Student: One phenylalanine stands out in this site, on a face of strands made mostly of small side chains. What protein is it?

Tutor: The target is side tail fibre repeat 2 of Stf, from bacteriophage lambda. Every structure and outcome here is computed; none comes from measurement.

Student: These are the sequences, the binder being a helical miniprotein of 67 residues.

Target: MPTNYKVLGQSNPAATTATTLYTVPSATQAVVSTIVIANLTSTSATFRIAVRVAGATLANSQYVAYDITVGASDSTALTLGVTLGATDVITVYASTANLTFTAFGSEIS

Starting binder: SNNNEEFKSLSPREQLKIVYKQLKRQLKQLKPQMKKTKHSDIKKYRRLKRQYDQLQAIKDAIEEQLS

Structure prediction before any mutation:
Amino acid sequence: MPTNYKVLGQSNPAATTATTLYTVPSATQAVVSTIVIANLTSTSATFRIAVRVAGATLANSQYVAYDITVGASDSTALTLGVTLGATDVITVYASTANLTFTAFGSEIS
Amino acid sequence: SNNNEEFKSLSPREQLKIVYKQLKRQLKQLKPQMKKTKHSDIKKYRRLKRQYDQLQAIKDAIEEQLS
């Protein structure tokens, strides 16, 4: 179990709007354990998750999930186990405003 | 949707407590769907069971951190 397990970020992005979920603080490494994507509505939606090294401009090569479906009243958990360095950014996108993203993990500084 | 500014201002411990309650509600909703499919749709049951187990593991990790 990682030391100092916590919420790294939570977001309910506007439809079709790339939105920052989490930025790794300066002088910090982050272990991203899991991202939970929850759809609390009756309409299915799709999501994208990008890992932007040093906050580089969003580009197709950064996606770890692209247009993946979360069904009505359903949720999905993505177990990642990735280590990110300072200023790296997790960016999320949803086809509708109906998805909540929560990242869990720990920070080592 | 939650108030992002209000949530961000909370301590890590308070953020975990809020998400913990959200996970408990999600697990509570998921369990009857699993029971419904166990005998009628084994593929859907297995998918829902994986989701349940993943969310349960997160819930357990939060409980350990908060203890």
């Amino acid at each position: 179990m990682p030391t100092n397990y916590k919420v790294l970020g939570q977001s309910n992005p506007a439809a079709t709007t790339a939105t920052t979920l989490y930025t790794v603080p300066s002088a910090t490494q982050a272990v991203v354990s899991t991202i939970v994507i929850a759809n609390l509505t009756s309409t299915s939606a799709t999501f994208r998750i990008a890992v932007r090294v040093a906050g580089a401009t969003l580009a197709n090569s950064q996606y770890v999930a692209y247009d993946i479906t979360v069904g009505a009243s359903d949720s999905t958990a993505l177990t990642l186990g990735v280590t990110l360095g300072a200023t790296d950014v997790i960016t999320v996108y949803a086809s509708t405003a109906n998805l909540t993203f929560t990242a869990f993990g720990s920070e080592i500084s | 949707s939650n108030n992002n500014e209000e949530f961000k201002s909370l301590s890590p411990r308070e953020q975990l407590k809020i998400v913990y309650k959200q996970l408990k509600r999600q697990l509570k909703q998921l369990k009857p769907q699993m029971k419904k499919t166990k005998h009628s749709d084994i593929k859907k049951y297995r998918r829902l069971k994986r989701q349940y187990d993943q969310l349960q593991a997160i819930k357990d990790a939060i409980e350990e951190q908060l203890s």

Tutor: That phenylalanine is the target's Phe104, and the binder meets its face mainly with helices 2 and 3. Each mutant carries replacements in the binder and is compared with the template, the best design so far.

Student: Does Gln29Arg strengthen the binder's hold?

Tutor: No, predicted binding gets weaker. Gln29, in helix 2, has no lasting contact with the target, and the arginine mutant cannot be placed reliably, so contacts offer no explanation.

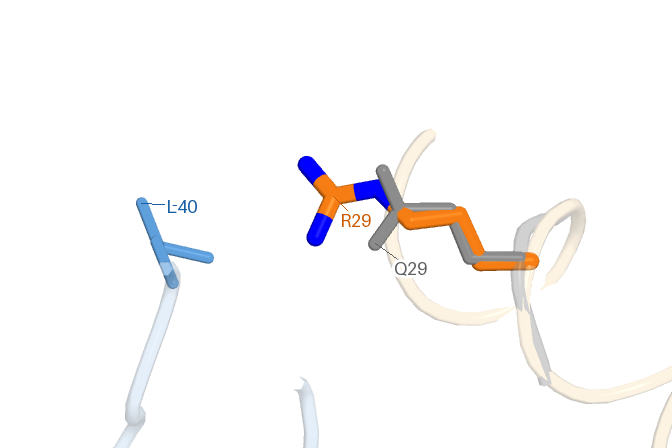
Gln29Arg laid onto the earlier design's pose near target Leu40, with the old side chain gray, the new one orange and target residues blue. These views use one predicted model apiece and draw its polar contacts as dashes; only those that persist from model to model count as bonds in the text.

Student: Would Ala61Glu compromise the hold?

Tutor: Unlikely; it is predicted to tighten. Both residues rest against target Tyr5 from helix 3, and the longer glutamate may cover more of the ring. Binder Gln26 gains a hydrogen bond to target Ser75, while binder Gln65 moves its backbone hydrogen bond from target Tyr5 to Thr3. This becomes the template.

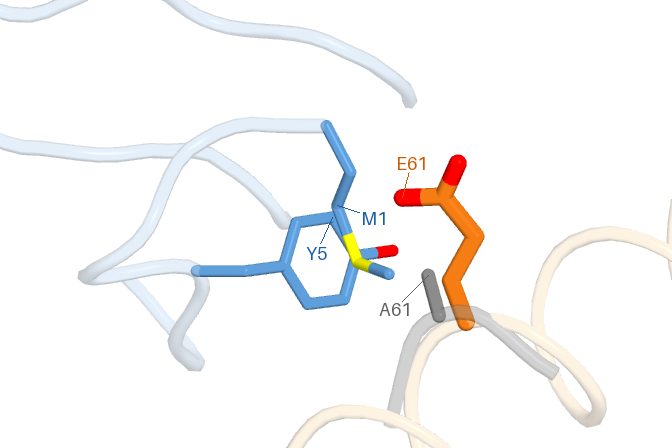
Ala61Glu beside target Met1 and Tyr5.

Student: How would you describe the impact of Leu55Ala?

Tutor: Strongly negative, by the prediction. Leu55 in helix 3 lies against target Val36, and with alanine no dependable binding arrangement emerges. A methyl group is probably too small to fill that hydrophobic space.

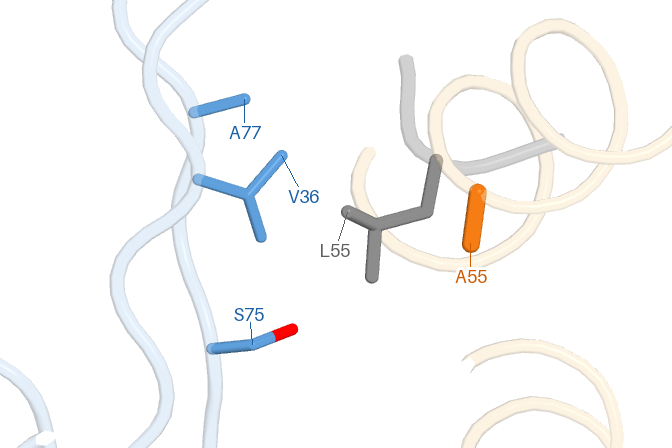
Leu55Ala with target Val36, Ser75 and Ala77.

Student: Do Gln26Met and Leu30Lys together compromise binding?

Tutor: No, they are a large predicted improvement. In helix 2, Gln26 touches target Ala38 and hydrogen-bonds to Ser75; methionine gives up that bond but lies across Val36, Ala38 and Ser75. Leu30 only grazes target Asp74, whereas lysine forms a salt bridge with it and a hydrogen bond to the Ser75 backbone. Binder Arg47 loses its own bridge to Asp74, and binder Gln54 gains a hydrogen bond to target Thr79. Both replacements seem to suit their surroundings, though neither can be credited alone. Both enter the template.

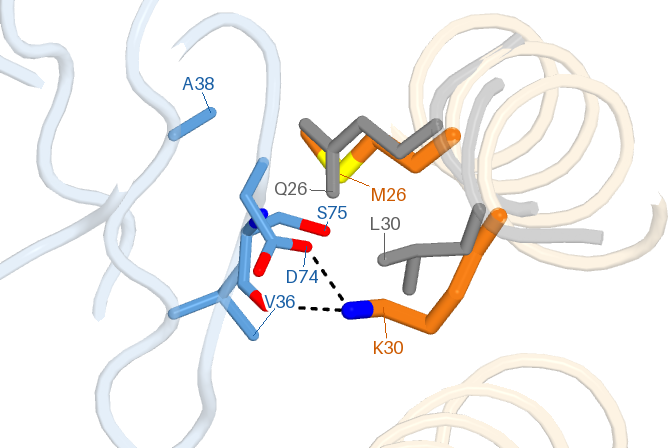
Gln26Met and Leu30Lys with target Val36, Ala38, Asp74 and Ser75.

Student: How does Gln33Phe change affinity?

Tutor: It lowers the predicted affinity. Gln33 in helix 2 brushes the target loop at Ala72, Ser73 and Asp74, while phenylalanine finds no stable contact. That largely polar edge may offer an aromatic ring little.

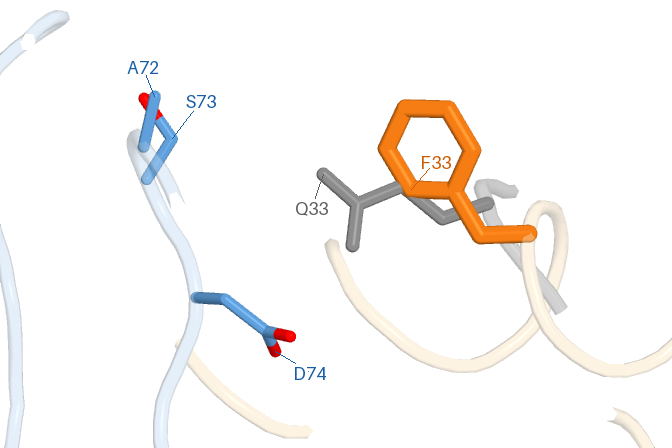
Gln33Phe near target Ala72, Ser73 and Asp74.

Student: Is the Ile58Phe version a better binder than the template?

Tutor: No, it is predicted to be far poorer. Ile58 in helix 3 nestles against target Thr34 and Phe104, and the mutant has no trustworthy placement. The ring is probably too bulky for that space.

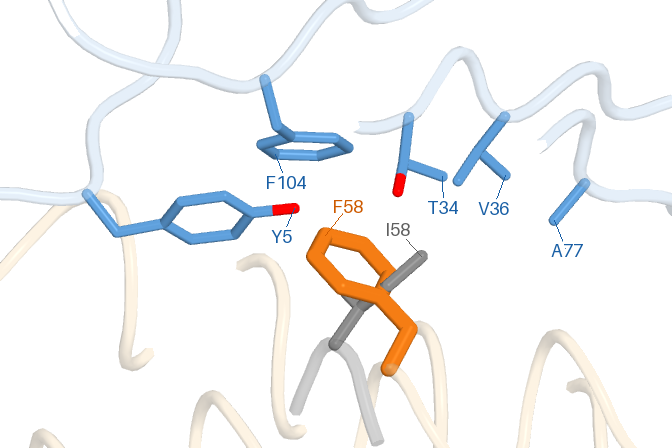
Ile58Phe among target Tyr5, Thr34, Val36, Ala77 and Phe104.

Student: Does Leu16Phe with Glu64Pro strengthen the hold?

Tutor: No, computed binding weakens. Leu16 in helix 2 touches target Tyr5 and Lys6; phenylalanine adds Val7, but binder Pro12 loses contact with Lys6. Glu64 in helix 3 skims target Met1, and proline makes no lasting contact. The ring might crowd its neighbours, or proline might disturb the helix; this mutant cannot separate the two.

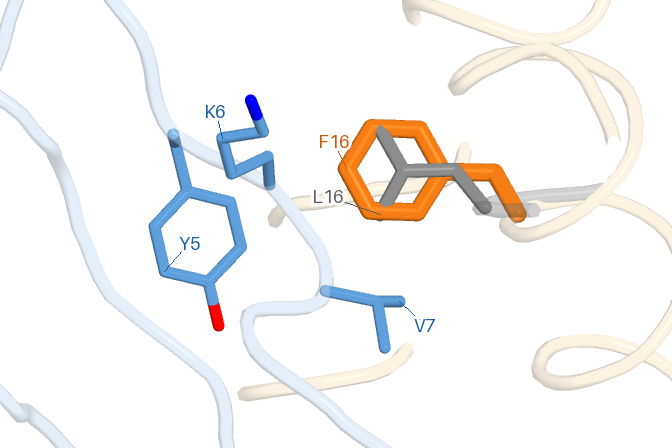
Leu16Phe beside target Tyr5, Lys6 and Val7.

Student: Would Pro12Asp compromise the hold?

Tutor: Unlikely; the modelled hold tightens. Pro12, at the start of helix 2, leans on target Lys6. Aspartate keeps that contact and adds a salt bridge, which plausibly explains the gain even though binder Met26 slips off target Ser75. Asp12 joins the template.

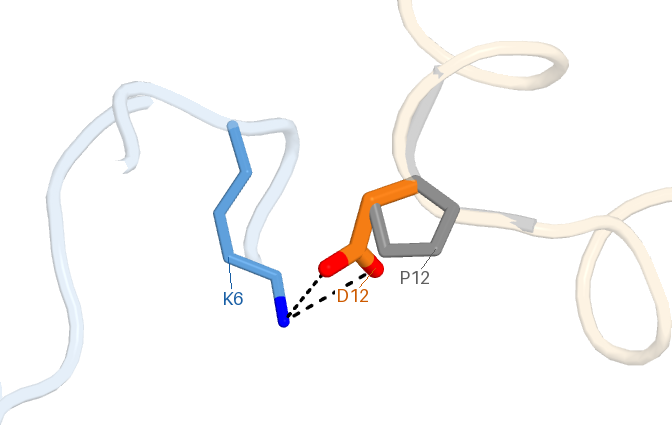
Pro12Asp next to target Lys6.

Student: What is the impact of Ile58Pro?

Tutor: Negligible, in the prediction. Proline often strains a helix, yet here it keeps isoleucine's contacts with target Thr34 and Phe104, so a compact nonpolar residue seems sufficient. Binder Leu23 gains target Val36, binder Met26 trades Ala38 for Ser75, and binder Gln54 loses its bond to Thr79. The template keeps isoleucine.

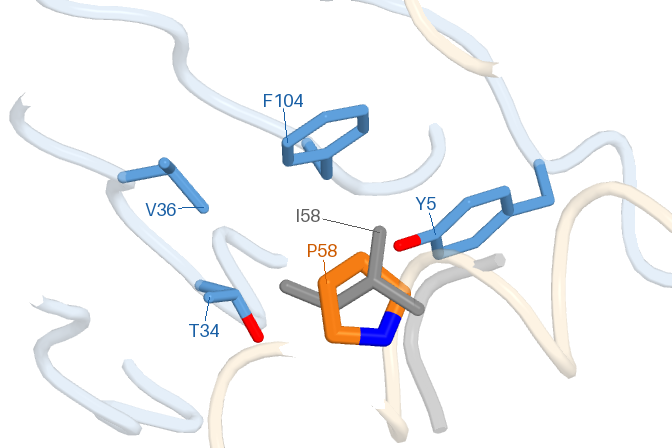
Ile58Pro with target Tyr5, Thr34, Val36 and Phe104.

Student: Does Leu55Ile with Ile58Val compromise binding?

Tutor: No, it is predicted to match the template, which stays unchanged. Valine still meets target Thr34 and Phe104. Ile55 touches target Ser75 instead of Val36, while binder Leu23 reaches Val36 and binder Met26 regains Ser75. Neighbours may be compensating for the altered shapes.

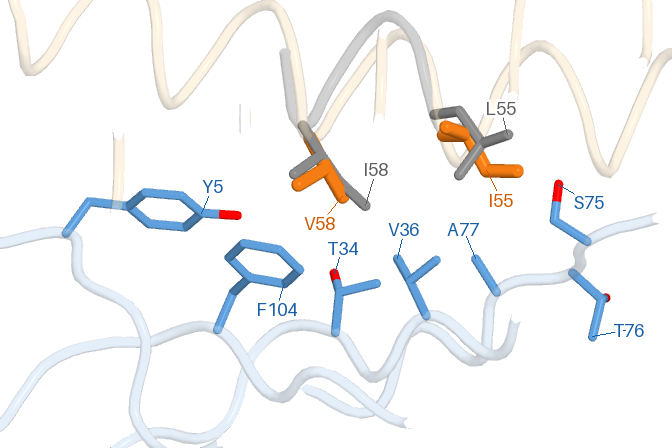
Leu55Ile and Ile58Val with target Thr34, Val36, Ser75 and Phe104.

Student: How do Phe7Leu and Val19Met change affinity?

Tutor: They lower it sharply, in the prediction. Binder Phe7, in helix 1, covers target Val7 and Gln10, but leucine holds neither steadily. Val19 in helix 2 touches target Val7, Thr102 and Phe104; methionine keeps only the latter pair. Binder Gln22 also loses its hydrogen bond to Gln10, and binder Met26 leaves Ala38. Uncovering Val7 may be the cost, but this mutant alone cannot divide the blame.

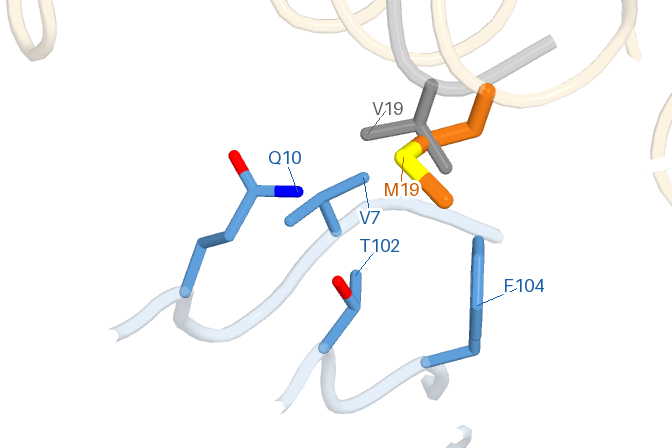
Val19Met with target Val7, Gln10, Thr102 and Phe104.

Student: Is the version with Asp12Gln and Leu48Lys a better binder?

Tutor: No, it is expected to be poorer. Glutamine still touches target Lys6 but cannot form the salt bridge. In helix 3, Lys48 bridges to target Asp74, which leucine only brushes. Binder Gln15, Gln51 and Gln65 lose contacts with target Val7, Thr76 and the Tyr5 backbone, respectively. Perhaps another lysine adds little where binder Lys30 already pairs with Asp74, though neither replacement is isolated.

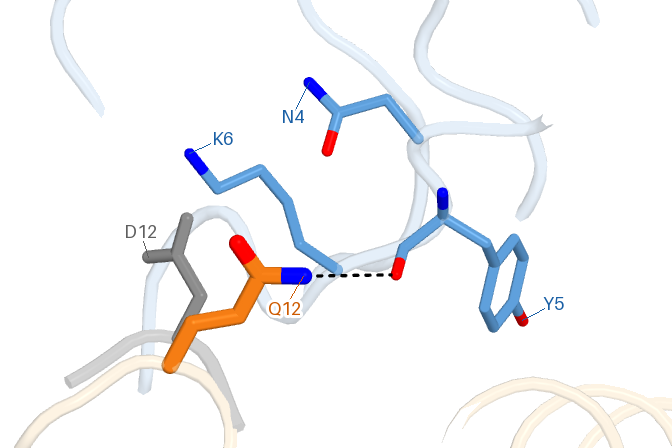
Asp12Gln near target Asn4, Tyr5 and Lys6.

Student: Does Leu55Ser strengthen the hold?

Tutor: No, predicted binding gets much weaker. Serine leaves target Val36 and merely skims Ala77 and Thr79. Binder Met26 moves from target Ala38 toward Ser75, Thr76 and Ala77, and binder Gln22 loses its bond to Gln10. Alongside the alanine and isoleucine mutants, this suggests position 55 needs hydrophobic bulk.

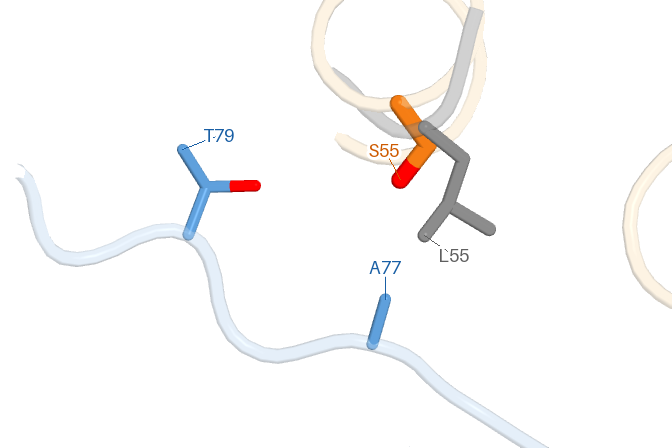
Leu55Ser near target Ala77 and Thr79, with the old binder laid onto the new pose.

Student: Would Phe7Leu alone compromise the hold?

Tutor: Yes, the prediction says so. Leucine keeps target Gln10 but loses Val7, which the broader ring reaches. The drop is smaller than with Val19Met included, suggesting that the methionine carries its own cost in that pair.

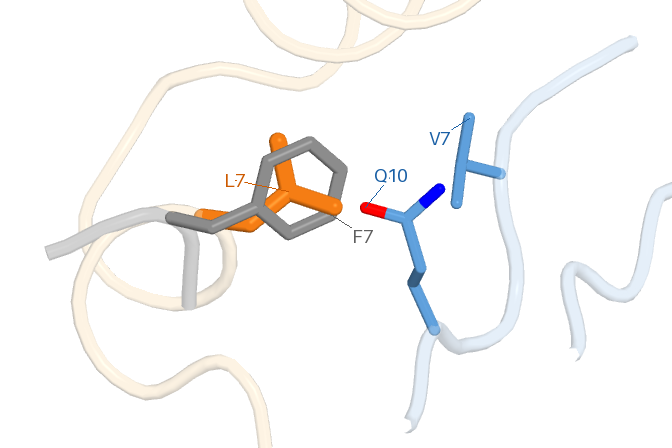
Phe7Leu with target Val7 and Gln10.

Student: How would you describe the impact of Gln15His?

Tutor: Strongly negative, as modelled. Gln15 in helix 2 rests on target Val7. Histidine instead hydrogen-bonds to target Gln10 and Thr102 and touches Thr100, and the binder shifts. Its Met26 loses target Ala38, and its Gln65 loses the Tyr5 backbone. The new bonds apparently come at the expense of the wider fit.

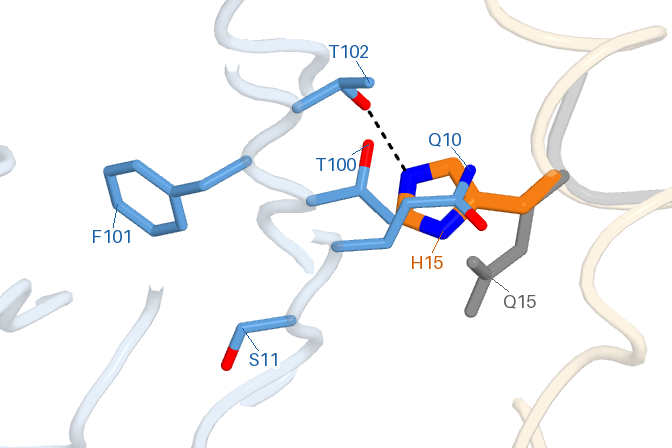
Gln15His near target Gln10, Thr100 and Thr102, with the old binder laid onto the new pose.

Student: Does Gln51Lys compromise binding?

Tutor: No, predicted binding matches the template. Gln51 in helix 3 touches and hydrogen-bonds to target Thr76; lysine turns to a salt bridge with Asp74 and a bond to the Ser75 backbone. Binder Lys30 loses its bond to that backbone, and binder Gln54 its bond to Thr79. Gains and losses seem to cancel, and glutamine stays.

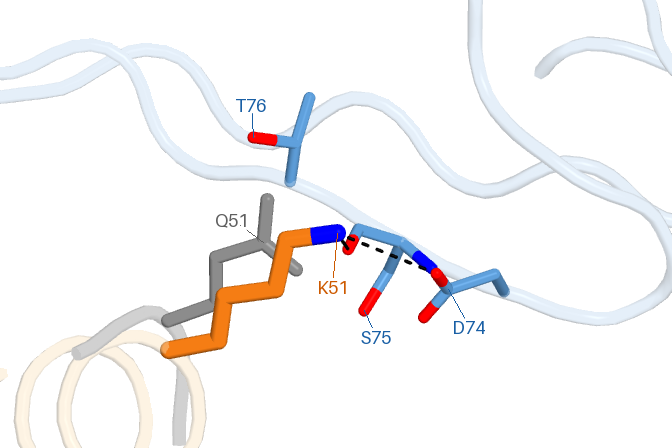
Gln51Lys with target Asp74, Ser75 and Thr76.

Student: How does Leu16Tyr change affinity?

Tutor: It greatly lowers the predicted affinity. Tyrosine replaces leucine's nonpolar contact with target Tyr5 by a hydrogen bond to its backbone, and touches Lys6 and Val7. Binder Gln65 loses its bond to that backbone, binder Asp12 no longer rests against Lys6, and binder Gln15 leaves Val7. Despite a new contact between binder Ile62 and target Phe104, the ring appears to displace its neighbours, as phenylalanine may also do here.

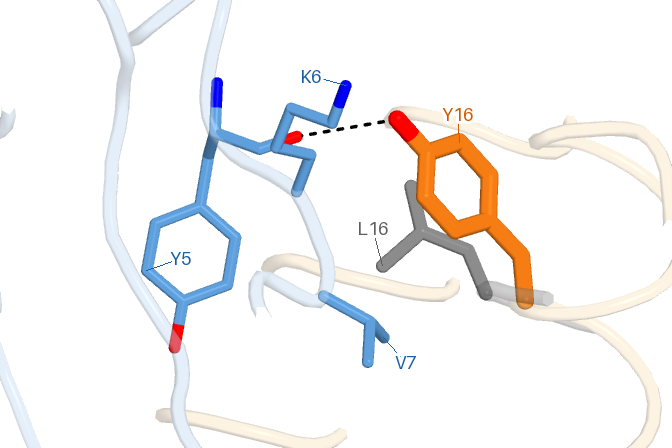
Leu16Tyr beside target Tyr5, Lys6 and Val7.

Student: Which design is best overall?

Tutor: The one carrying Pro12Asp, Gln26Met, Leu30Lys and Ala61Glu. It is predicted to bind far better than the starting design, and its interface is modelled with confidence.

Final binder: SNNNEEFKSLSDREQLKIVYKQLKRMLKQKKPQMKKTKHSDIKKYRRLKRQYDQLQAIKDEIEEQLS

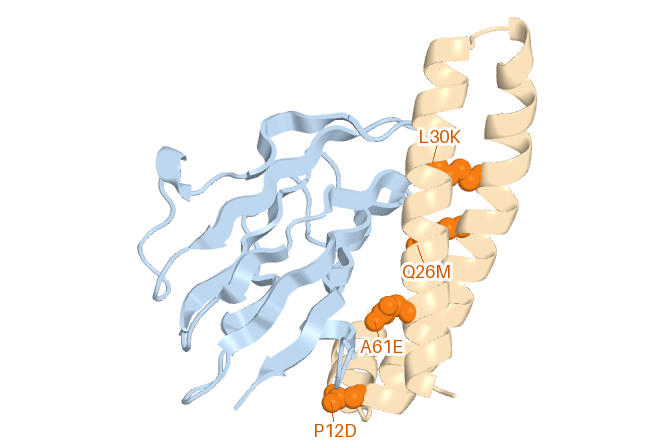
The whole final complex, with the target pale blue, the binder pale orange and side chains that differ from the start as orange spheres.

Student: What does this target want from a binder?

Tutor: The predictions favor a fitted hydrophobic centre. Binder position 55 needs leucine-sized bulk near target Val36, and position 58 a compact nonpolar residue against Thr34 and Phe104. Binder Phe7 and Val19 cover target Val7, with Gln15 alongside, and binder Leu16 suits target Tyr5 and Lys6.

Around that centre, they favor aspartate at binder position 12 facing target Lys6, glutamate at 61 against Tyr5, and, as a pair, methionine at 26 over Val36 and Ala38 with lysine at 30 facing Asp74. Binder Gln22, Gln51, Gln54 and Gln65 supply hydrogen bonds.

They disfavor small residues at binder position 55, leucine at 7, arginine at 29, rings at 15, 16, 33 or 58, and probably methionine at 19. Further lysines facing target Asp74 bring no predicted gain, and a new contact seems worthwhile only when the surrounding fit survives.